Point mutations in a minibinder designed against ferredoxin

The target is ferredoxin from Sulfolobales, possibly a single domain of the protein.

Target sequence: MRLKKSDFKVGEKKKIIINGKDILIIYLGGNNFYALDSRCPHLGCDLSKVGVVIREELICQCHFTHFSLKDGRAIKGATKNPIKLYPVKIEGDEIEIEVK

Starting binder sequence: MEEFIEEFVEIARAFIANSVRELGLTPEQEREMYRAFRRHKREFERRLREVESEEEARRLLDRSLMALHREFHRLYRRFGIDLQ

Here is the predicted structure of the unmutated complex.
């Protein structure tokens, strides 16, 4: 799916449906886009609501699990289950997110 | 030392801001969360003066944030907010 960079504000989390899956998109400015599953892998909390992005980490407020935005790894908290990241390709004023 | 206090404040404020925006806190509920944050910040600062290394400071920061997180959850329950 292709989206425009201008549709995102710095610091924004946006949930969209791609290929039937709920995908959370996080924009941190410049070319720093992240796409991931919208549900926390611990107990399925909706990260569009209870996810807090800070210092390249996504922190779920449900059980205070920290996930790395670099690789999805659970850094600390209630689970060791990682969150799946999806490739994001930057092409000029657009981004492309591949969800198979 | 100052970097750990800044990290504590940054994370706590981000949690409160997200709670107001996404969970719909009233101004009174927001004030309660800030009061809890200020109490935990003072205790963290007090204990931070006693650590002897960056590793100890990092562990103290993690424990202090977890303690704040637990109190925020007690507040959510009192507010009638269910995160699950």
């Amino acid at each position: 799916m292709r989206l425009k960079k201008s549709d995102f504000k710095v610091g924004e989390k946006k949930k969209i449906i791609i290929n039937g899956k709920d995908i959370l998109i996080i924009y941190l400015g410049g070319n720093n886009f992240y796409a991931l599953d919208s549900r926390c892998p611990h107990l399925g909390c909706d990260l569009s609501k209870v996810g807090v992005v800070i210092r390249e980490e996504l922190i779920c407020q449900c059980h205070f699990t920290h996930f790395s935005l670099k690789d999805g790894r659970a850094i600390k908290g209630a689970t060791k289950n990682p969150i799946k990241l999806y490739p994001v390709k930057i092409e000029g004023d657009e981004i492309e997110i591949e969800v198979k | 030392m100052e970097e750990f206090i800044e990290e504590f404040v940054e994370i706590a404020r981000a949690f409160i801001a997200n709670s107001v925006r996404e969970l719909g806190l009233t101004p009174e509920q927001e004030r309660e969360m800030y009061r809890a944050f200020r109490r935990h910040k003072r205790e963290f600062e007090r204990r931070l003066r006693e650590v002897e290394s960056e590793e100890e400071a990092r562990r103290l920061l993690d424990r202090s944030l977890m303690a704040l997180h637990r109190e925020f959850h007690r507040l959510y329950r009192r507010f009638g907010i269910d995160l699950q």

Every structure and binding outcome described here is a computed prediction, and none has been measured.

The first variant has tyrosine in place of Asn18 and valine in place of His73. Asn18, in the binder's first helix, hydrogen-bonds to the target's Lys13, Gln61 and Lys49 backbone and touches its Val52. His73, in the third helix, bonds to the backbone of target Gln61 and Cys62. This binder should bind far less avidly than the starting design, which is kept. It cannot be placed reliably on the target, so its contacts are unknown. Tyrosine may be too bulky, and valine has no side-chain hydrogen bond to offer, but their effects cannot be separated.

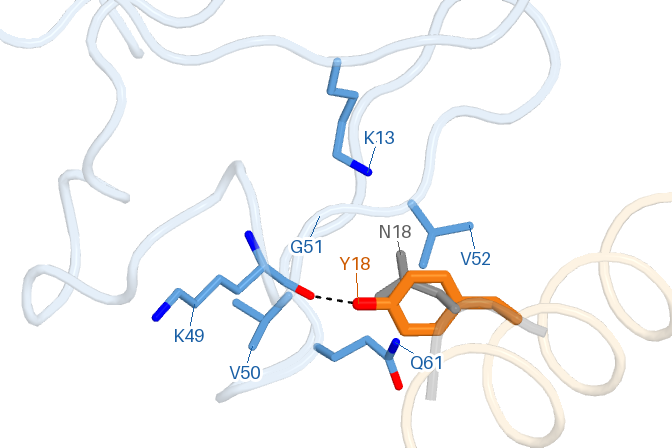
Tyrosine in place of Asn18 near target Lys13, Lys49, Val52 and Gln61, with the old side chain gray, the new one orange and target residues blue. The close-ups each come from a single predicted structure, whose polar contacts are dashed; the discussion ignores those that don't recur across predictions.

The second variant has tryptophan in place of Glu7, a first-helix residue salt-bridged to target Arg55, and glutamine in place of the hydrogen-bonding Asn18. Relative to the starting design, predicted binding persists essentially unchanged, and neither mutation is kept. Trp7 lies against target Ile54 and Arg55, while Gln18 trades the asparagine's hydrogen bonds for one to the backbone of target Val53. The new contacts may roughly repay the lost ones.

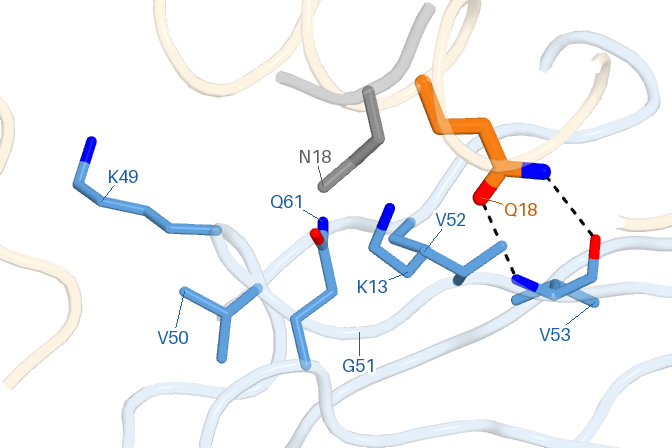
Glutamine in place of Asn18, with target Lys13, Lys49, Val52, Val53 and Gln61.

Next comes threonine in place of Leu83, a loop residue near the binder's C-terminus that rests on target Val50, Gln61 and Cys62. Under this mutation, modelled binding is worse, and the starting design stands. Thr83 keeps only the contact with Val50. The smaller, more polar side chain probably covers this patch less well, and a new hydrogen bond from binder His69 to the target's Gln61 backbone does not appear to compensate.

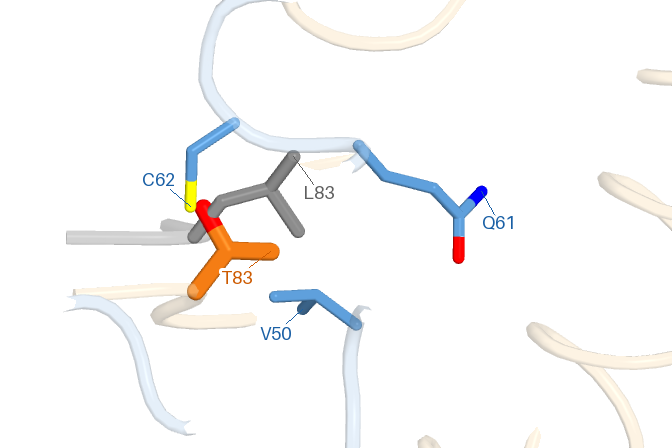
Threonine in place of Leu83, with target Val50, Gln61 and Cys62.

The fourth variant combines methionine in place of Ile11, which touches target Ile54 from the first helix, with histidine in place of Asn18, the partner of target Lys13, Lys49 and Gln61. According to the prediction, the pair likely diminishes binding greatly, and it is dropped. Met11 reaches target Ile54 and Ile59. His18 bonds to the backbone of target Lys49 and Gly51 but no longer to Lys13 or Gln61. Since glutamine also gives up those bonds without evident harm, a poorly fitting ring at position 18 is a plausible cause, although the methionine may contribute.

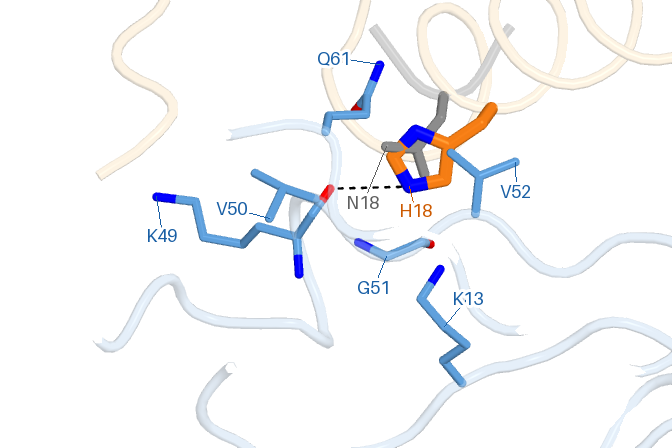
Histidine in place of Asn18, with target Lys13, Lys49, Gly51, Val52 and Gln61.

The fifth variant alters the third helix, with alanine in place of Leu61, which has no steady target contact, and glutamine in place of His73, which bonds to the backbone of target Gln61 and Cys62. In their presence, computed binding appears about the same, and neither is retained. Gln73 keeps the bond to Gln61 and loses Cys62, suggesting that the latter contact is dispensable at this position.

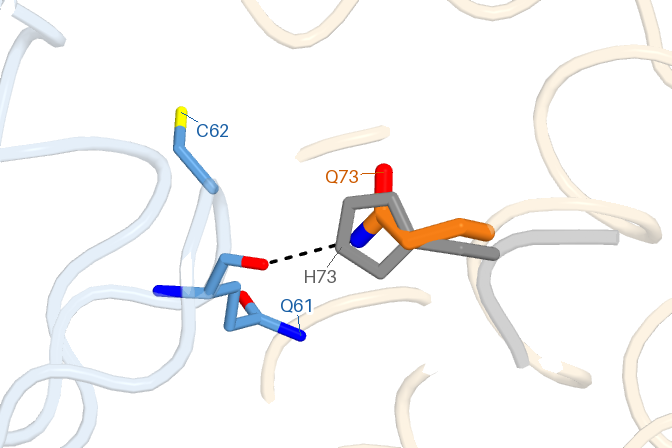
Glutamine in place of His73, with target Gln61 and Cys62.

Another variant has alanine in place of Glu22, which leans on target Lys49 from the first helix, and tryptophan in place of Met66, which meets target Phe64 from the third. This binder should bind about as avidly as the starting design, which remains the best so far. Both new residues keep the same partners, so position 22 may not need its charge, and extra bulk at position 66 brings no evident gain.

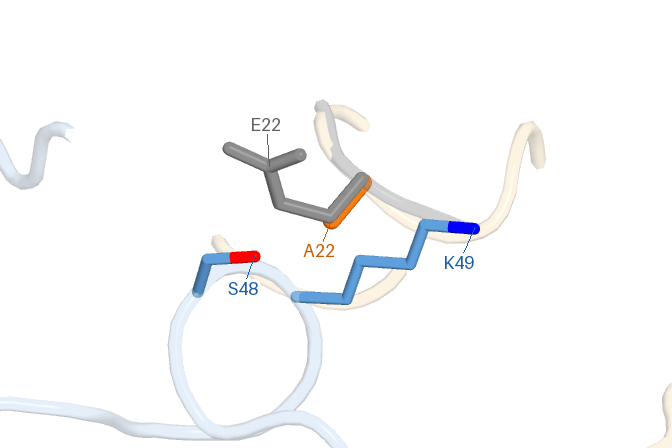
Alanine in place of Glu22, with target Ser48 and Lys49.

The seventh variant has methionine in place of Phe15, whose ring projects from the first helix onto target Val52, Ile59, Gln61 and Phe64. Relative to the starting design, predicted binding improves, and this becomes the best design so far. Met15 touches Phe64 and hydrogen-bonds to Gln61 through its own backbone, while binder Ala14 now meets target Ile54. Although it touches less of the target, the flexible side chain may let the helix settle more comfortably than the rigid ring does.

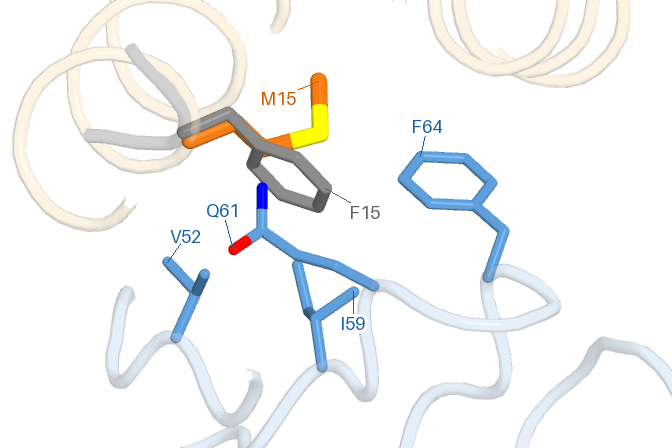
Methionine in place of Phe15, with target Val52, Ile59, Gln61 and Phe64.

With Met15 carried forward, the next variant has aspartate in place of Glu71, a third-helix residue with no lasting target contact. Under this mutation, modelled binding is essentially unaffected, and glutamate stays. Asp71 also has no partner on the target, which probably explains why shortening the side chain matters so little.

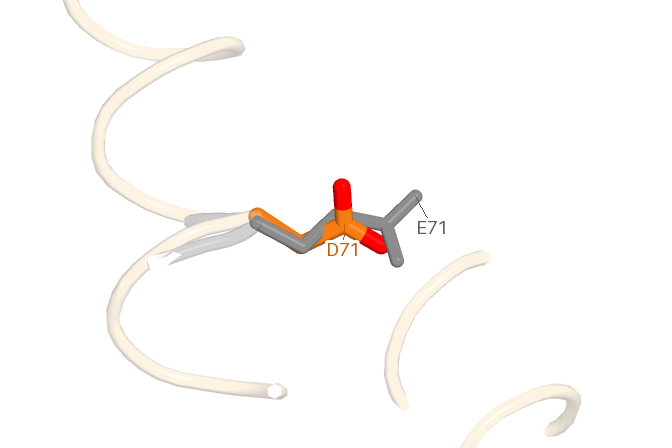
Aspartate in place of Glu71, with no target residue near enough to be drawn.

The ninth variant has phenylalanine in place of Leu23, which only grazes target Lys49 from the first helix, and threonine in place of Leu83, which covers target Val50, Gln61 and Cys62. By the model's account, the pair likely diminishes binding, and it is set aside. Phe23 reaches Val50, but Thr83 merely brushes the target, and binder Ala14 leaves target Ile54. The loosened loop is a plausible cause, although the phenylalanine's share is uncertain.

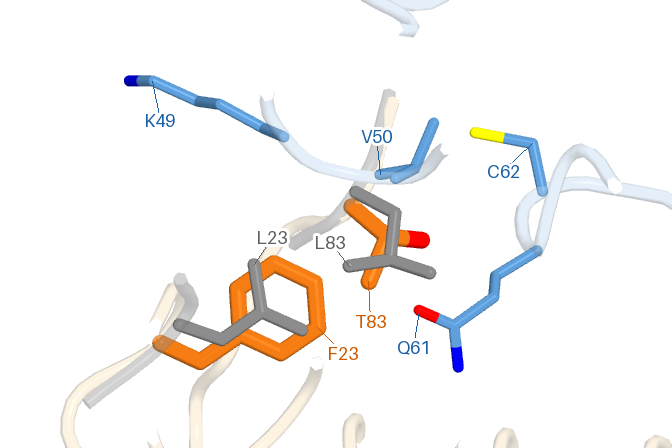
Threonine in place of Leu83 and phenylalanine in place of Leu23, with target Lys49, Val50, Gln61 and Cys62.

The tenth variant adds only threonine in place of Leu83 to the Met15 design, at that same target patch. In its presence, predicted binding appears diminished, and leucine stays. Thr83 makes only glancing contact with target Cys45, Val50 and Cys62, and binder Ala14 again parts from target Ile54. Threonine thus suffices for a setback in this setting, probably because nothing replaces the leucine's packing.

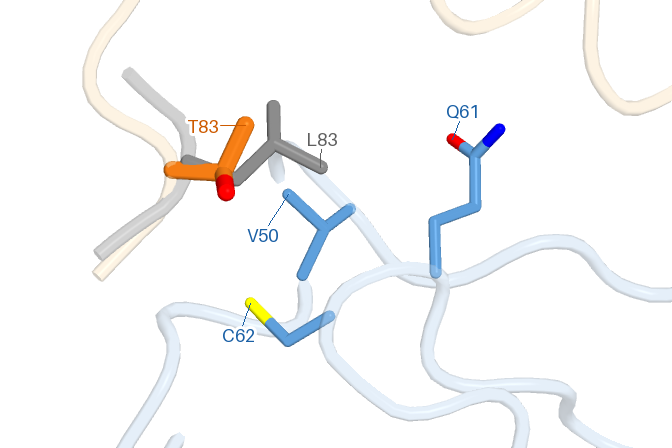
Threonine in place of Leu83, beside target Val50, Gln61 and Cys62.

The next variant has leucine in place of Asp62, which forms a salt bridge from the third helix to target Lys76. This binder should bind far less avidly than the best design so far, and it is discarded. Leu62 still touches Lys76 but cannot pair with its charge, and binder Ala14 loses target Ile54. The size of the effect suggests that nonpolar contact is a poor substitute for this salt bridge.

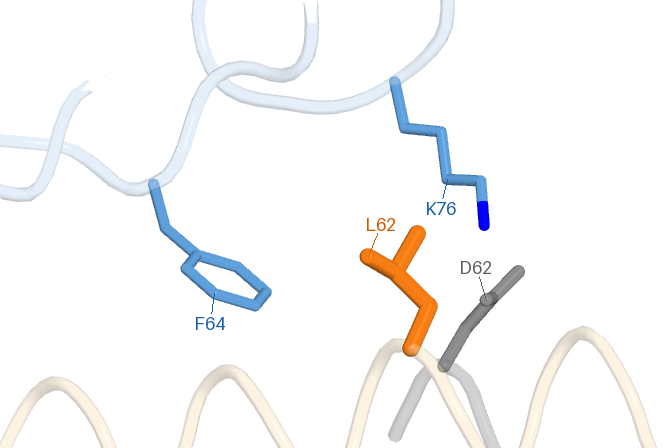
Leucine in place of Asp62, with target Phe64 and Lys76.

The twelfth variant has glycine in place of Glu52, a binder loop residue without a regular partner on the target. Relative to the best design so far, computed binding remains much the same, and the mutation is not adopted. Gly52 makes no steady contact either, and the loop presumably tolerates the added flexibility.

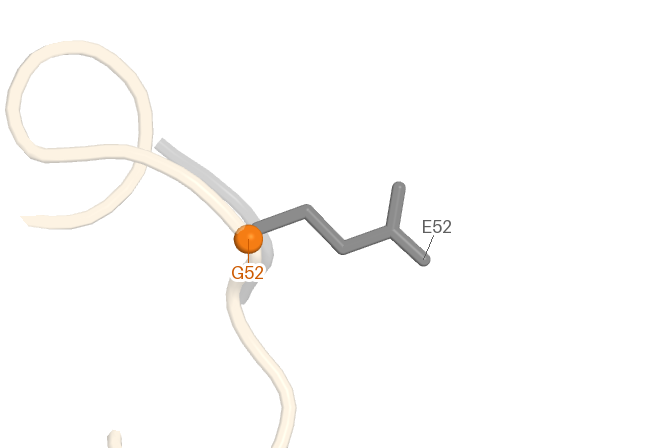
Glycine in place of Glu52, with no target residue close enough to show.

The thirteenth variant has aspartate in place of Glu22, which touches target Lys49, and glutamate in place of Asp62, the partner of target Lys76. Under these mutations, predicted binding is far worse, and both are dropped. Yet Glu62 keeps its salt bridge, and Asp22 adds one to target Lys13, although binder Ser19 loses its hydrogen bond to target Gln61. The contacts do not readily explain so large a decline. Side-chain length may matter at either position, even with charge conserved.

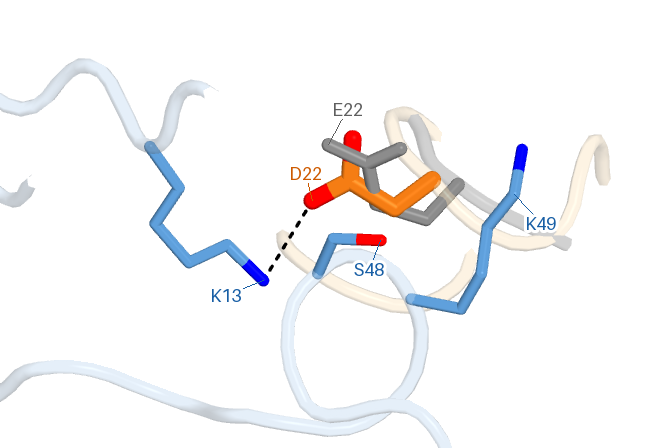
Aspartate in place of Glu22, with target Lys13, Ser48 and Lys49.

Another variant has leucine in place of Ile11, which now only skims target Ile54 and Ile59, and valine in place of Leu65, which presses on target Phe64 from the third helix. As modelled, the pair likely diminishes binding, and neither is kept. Leu11 contacts Ile59, but Val65 only brushes target His66. Binder Met15 also leaves Phe64, although binder His73 now meets it, and binder Ser19 loses its bond to target Gln61. Disturbed packing around Phe64 may be responsible, but neither mutation is tested alone.

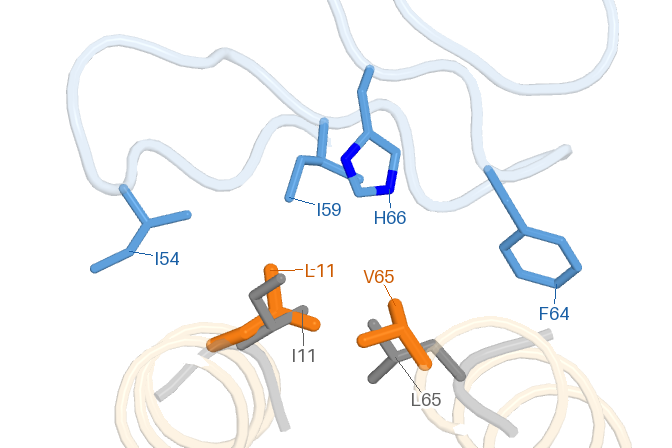
Leucine in place of Ile11 and valine in place of Leu65, with target Ile54, Ile59, Phe64 and His66.

The fifteenth variant has asparagine in place of His69, a third-helix residue lying against target His63 and Phe64, and threonine in place of Leu83, which rests on target Val50, Gln61 and Cys62. In their presence, predicted binding appears enhanced, and both join Met15 in the best design so far. Asn69 hydrogen-bonds to the backbone and side chain of Gln61 while still touching Phe64, and Thr83 sits on Val50. Binder Met15 and Leu23 gain contact with target Val52 and Lys49, whereas binder Glu7 loses target Arg55 and binder Asn18 its bond to Gln61. Because threonine alone is unfavorable in the same design, the gain points to Asn69, whose compact amide probably suits Gln61 better than a ring does.

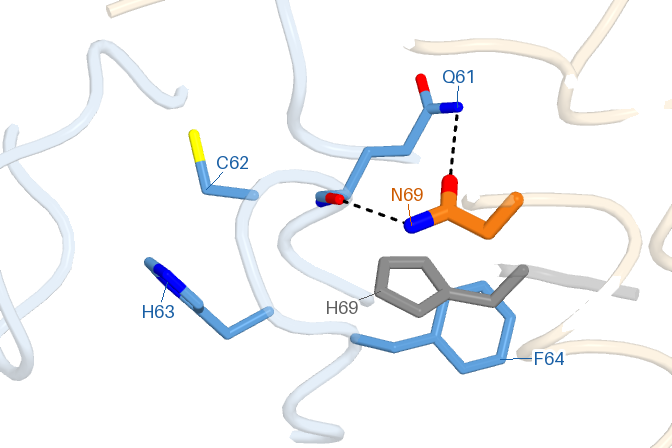
Asparagine in place of His69, with target Gln61, Cys62, His63 and Phe64.

The next variant has serine in place of Met15, now against target Val52 and Phe64, and glutamine in place of Phe72, a third-helix residue that scarcely reaches target Gln61. This binder should bind less avidly than the best design so far, and it is not kept. Ser15 bonds to Gln61 through its backbone but gives up the nonpolar contacts, Gln72 remains peripheral, and binder Asn69 loses its bond to the Gln61 side chain. Serine is probably too small and polar for this site, although removing Phe72 may also unsettle the binder.

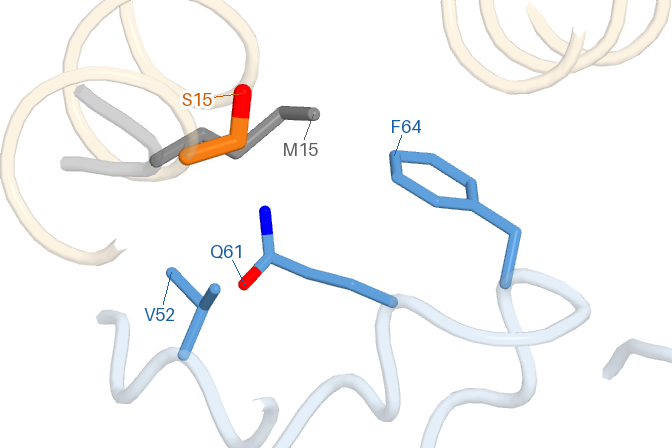
Serine in place of Met15, with target Val52, Gln61 and Phe64.

The best design overall carries methionine in place of Phe15, asparagine in place of His69 and threonine in place of Leu83. It is predicted to bind better than the starting design, and its interface is modelled with confidence.

Final binder sequence: MEEFIEEFVEIARAMIANSVRELGLTPEQEREMYRAFRRHKREFERRLREVESEEEARRLLDRSLMALNREFHRLYRRFGIDTQ

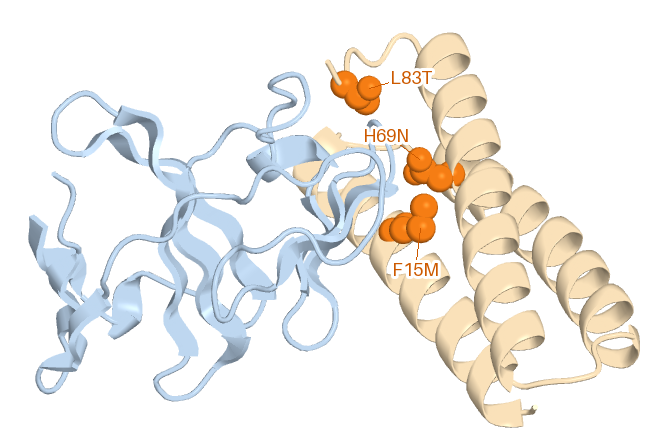
The final complex, with the target pale blue, the binder pale orange and the side chains that differ from the start as orange spheres.

The predictions favor a binder that covers the target's Val52 and Phe64 with nonpolar side chains and surrounds its Gln61 with hydrogen-bonding partners. On the binder, flexible methionine is preferred to phenylalanine at position 15, with Leu65 and a large nonpolar residue at 66 completing the packing on Phe64. Asparagine is favored at 69, supported at Gln61 by Tyr76 and by histidine or glutamine at 73. Among the charged contacts, binder Asp62 opposite target Lys76 has the clearest support, while binder Glu10 pairs with target Arg55 but is never varied. Binder position 18 appears to suit an amide, and positions 52 and 71 tolerate the changes tried.

The predictions disfavor leucine at binder position 62, and threonine at 83 unless Asn69 accompanies it. With less certainty, because these mutations come in pairs, they also argue against rings at 18, serine at 15, valine at 65 or 73, and exchanging the lengths of the acidic side chains at 22 and 62.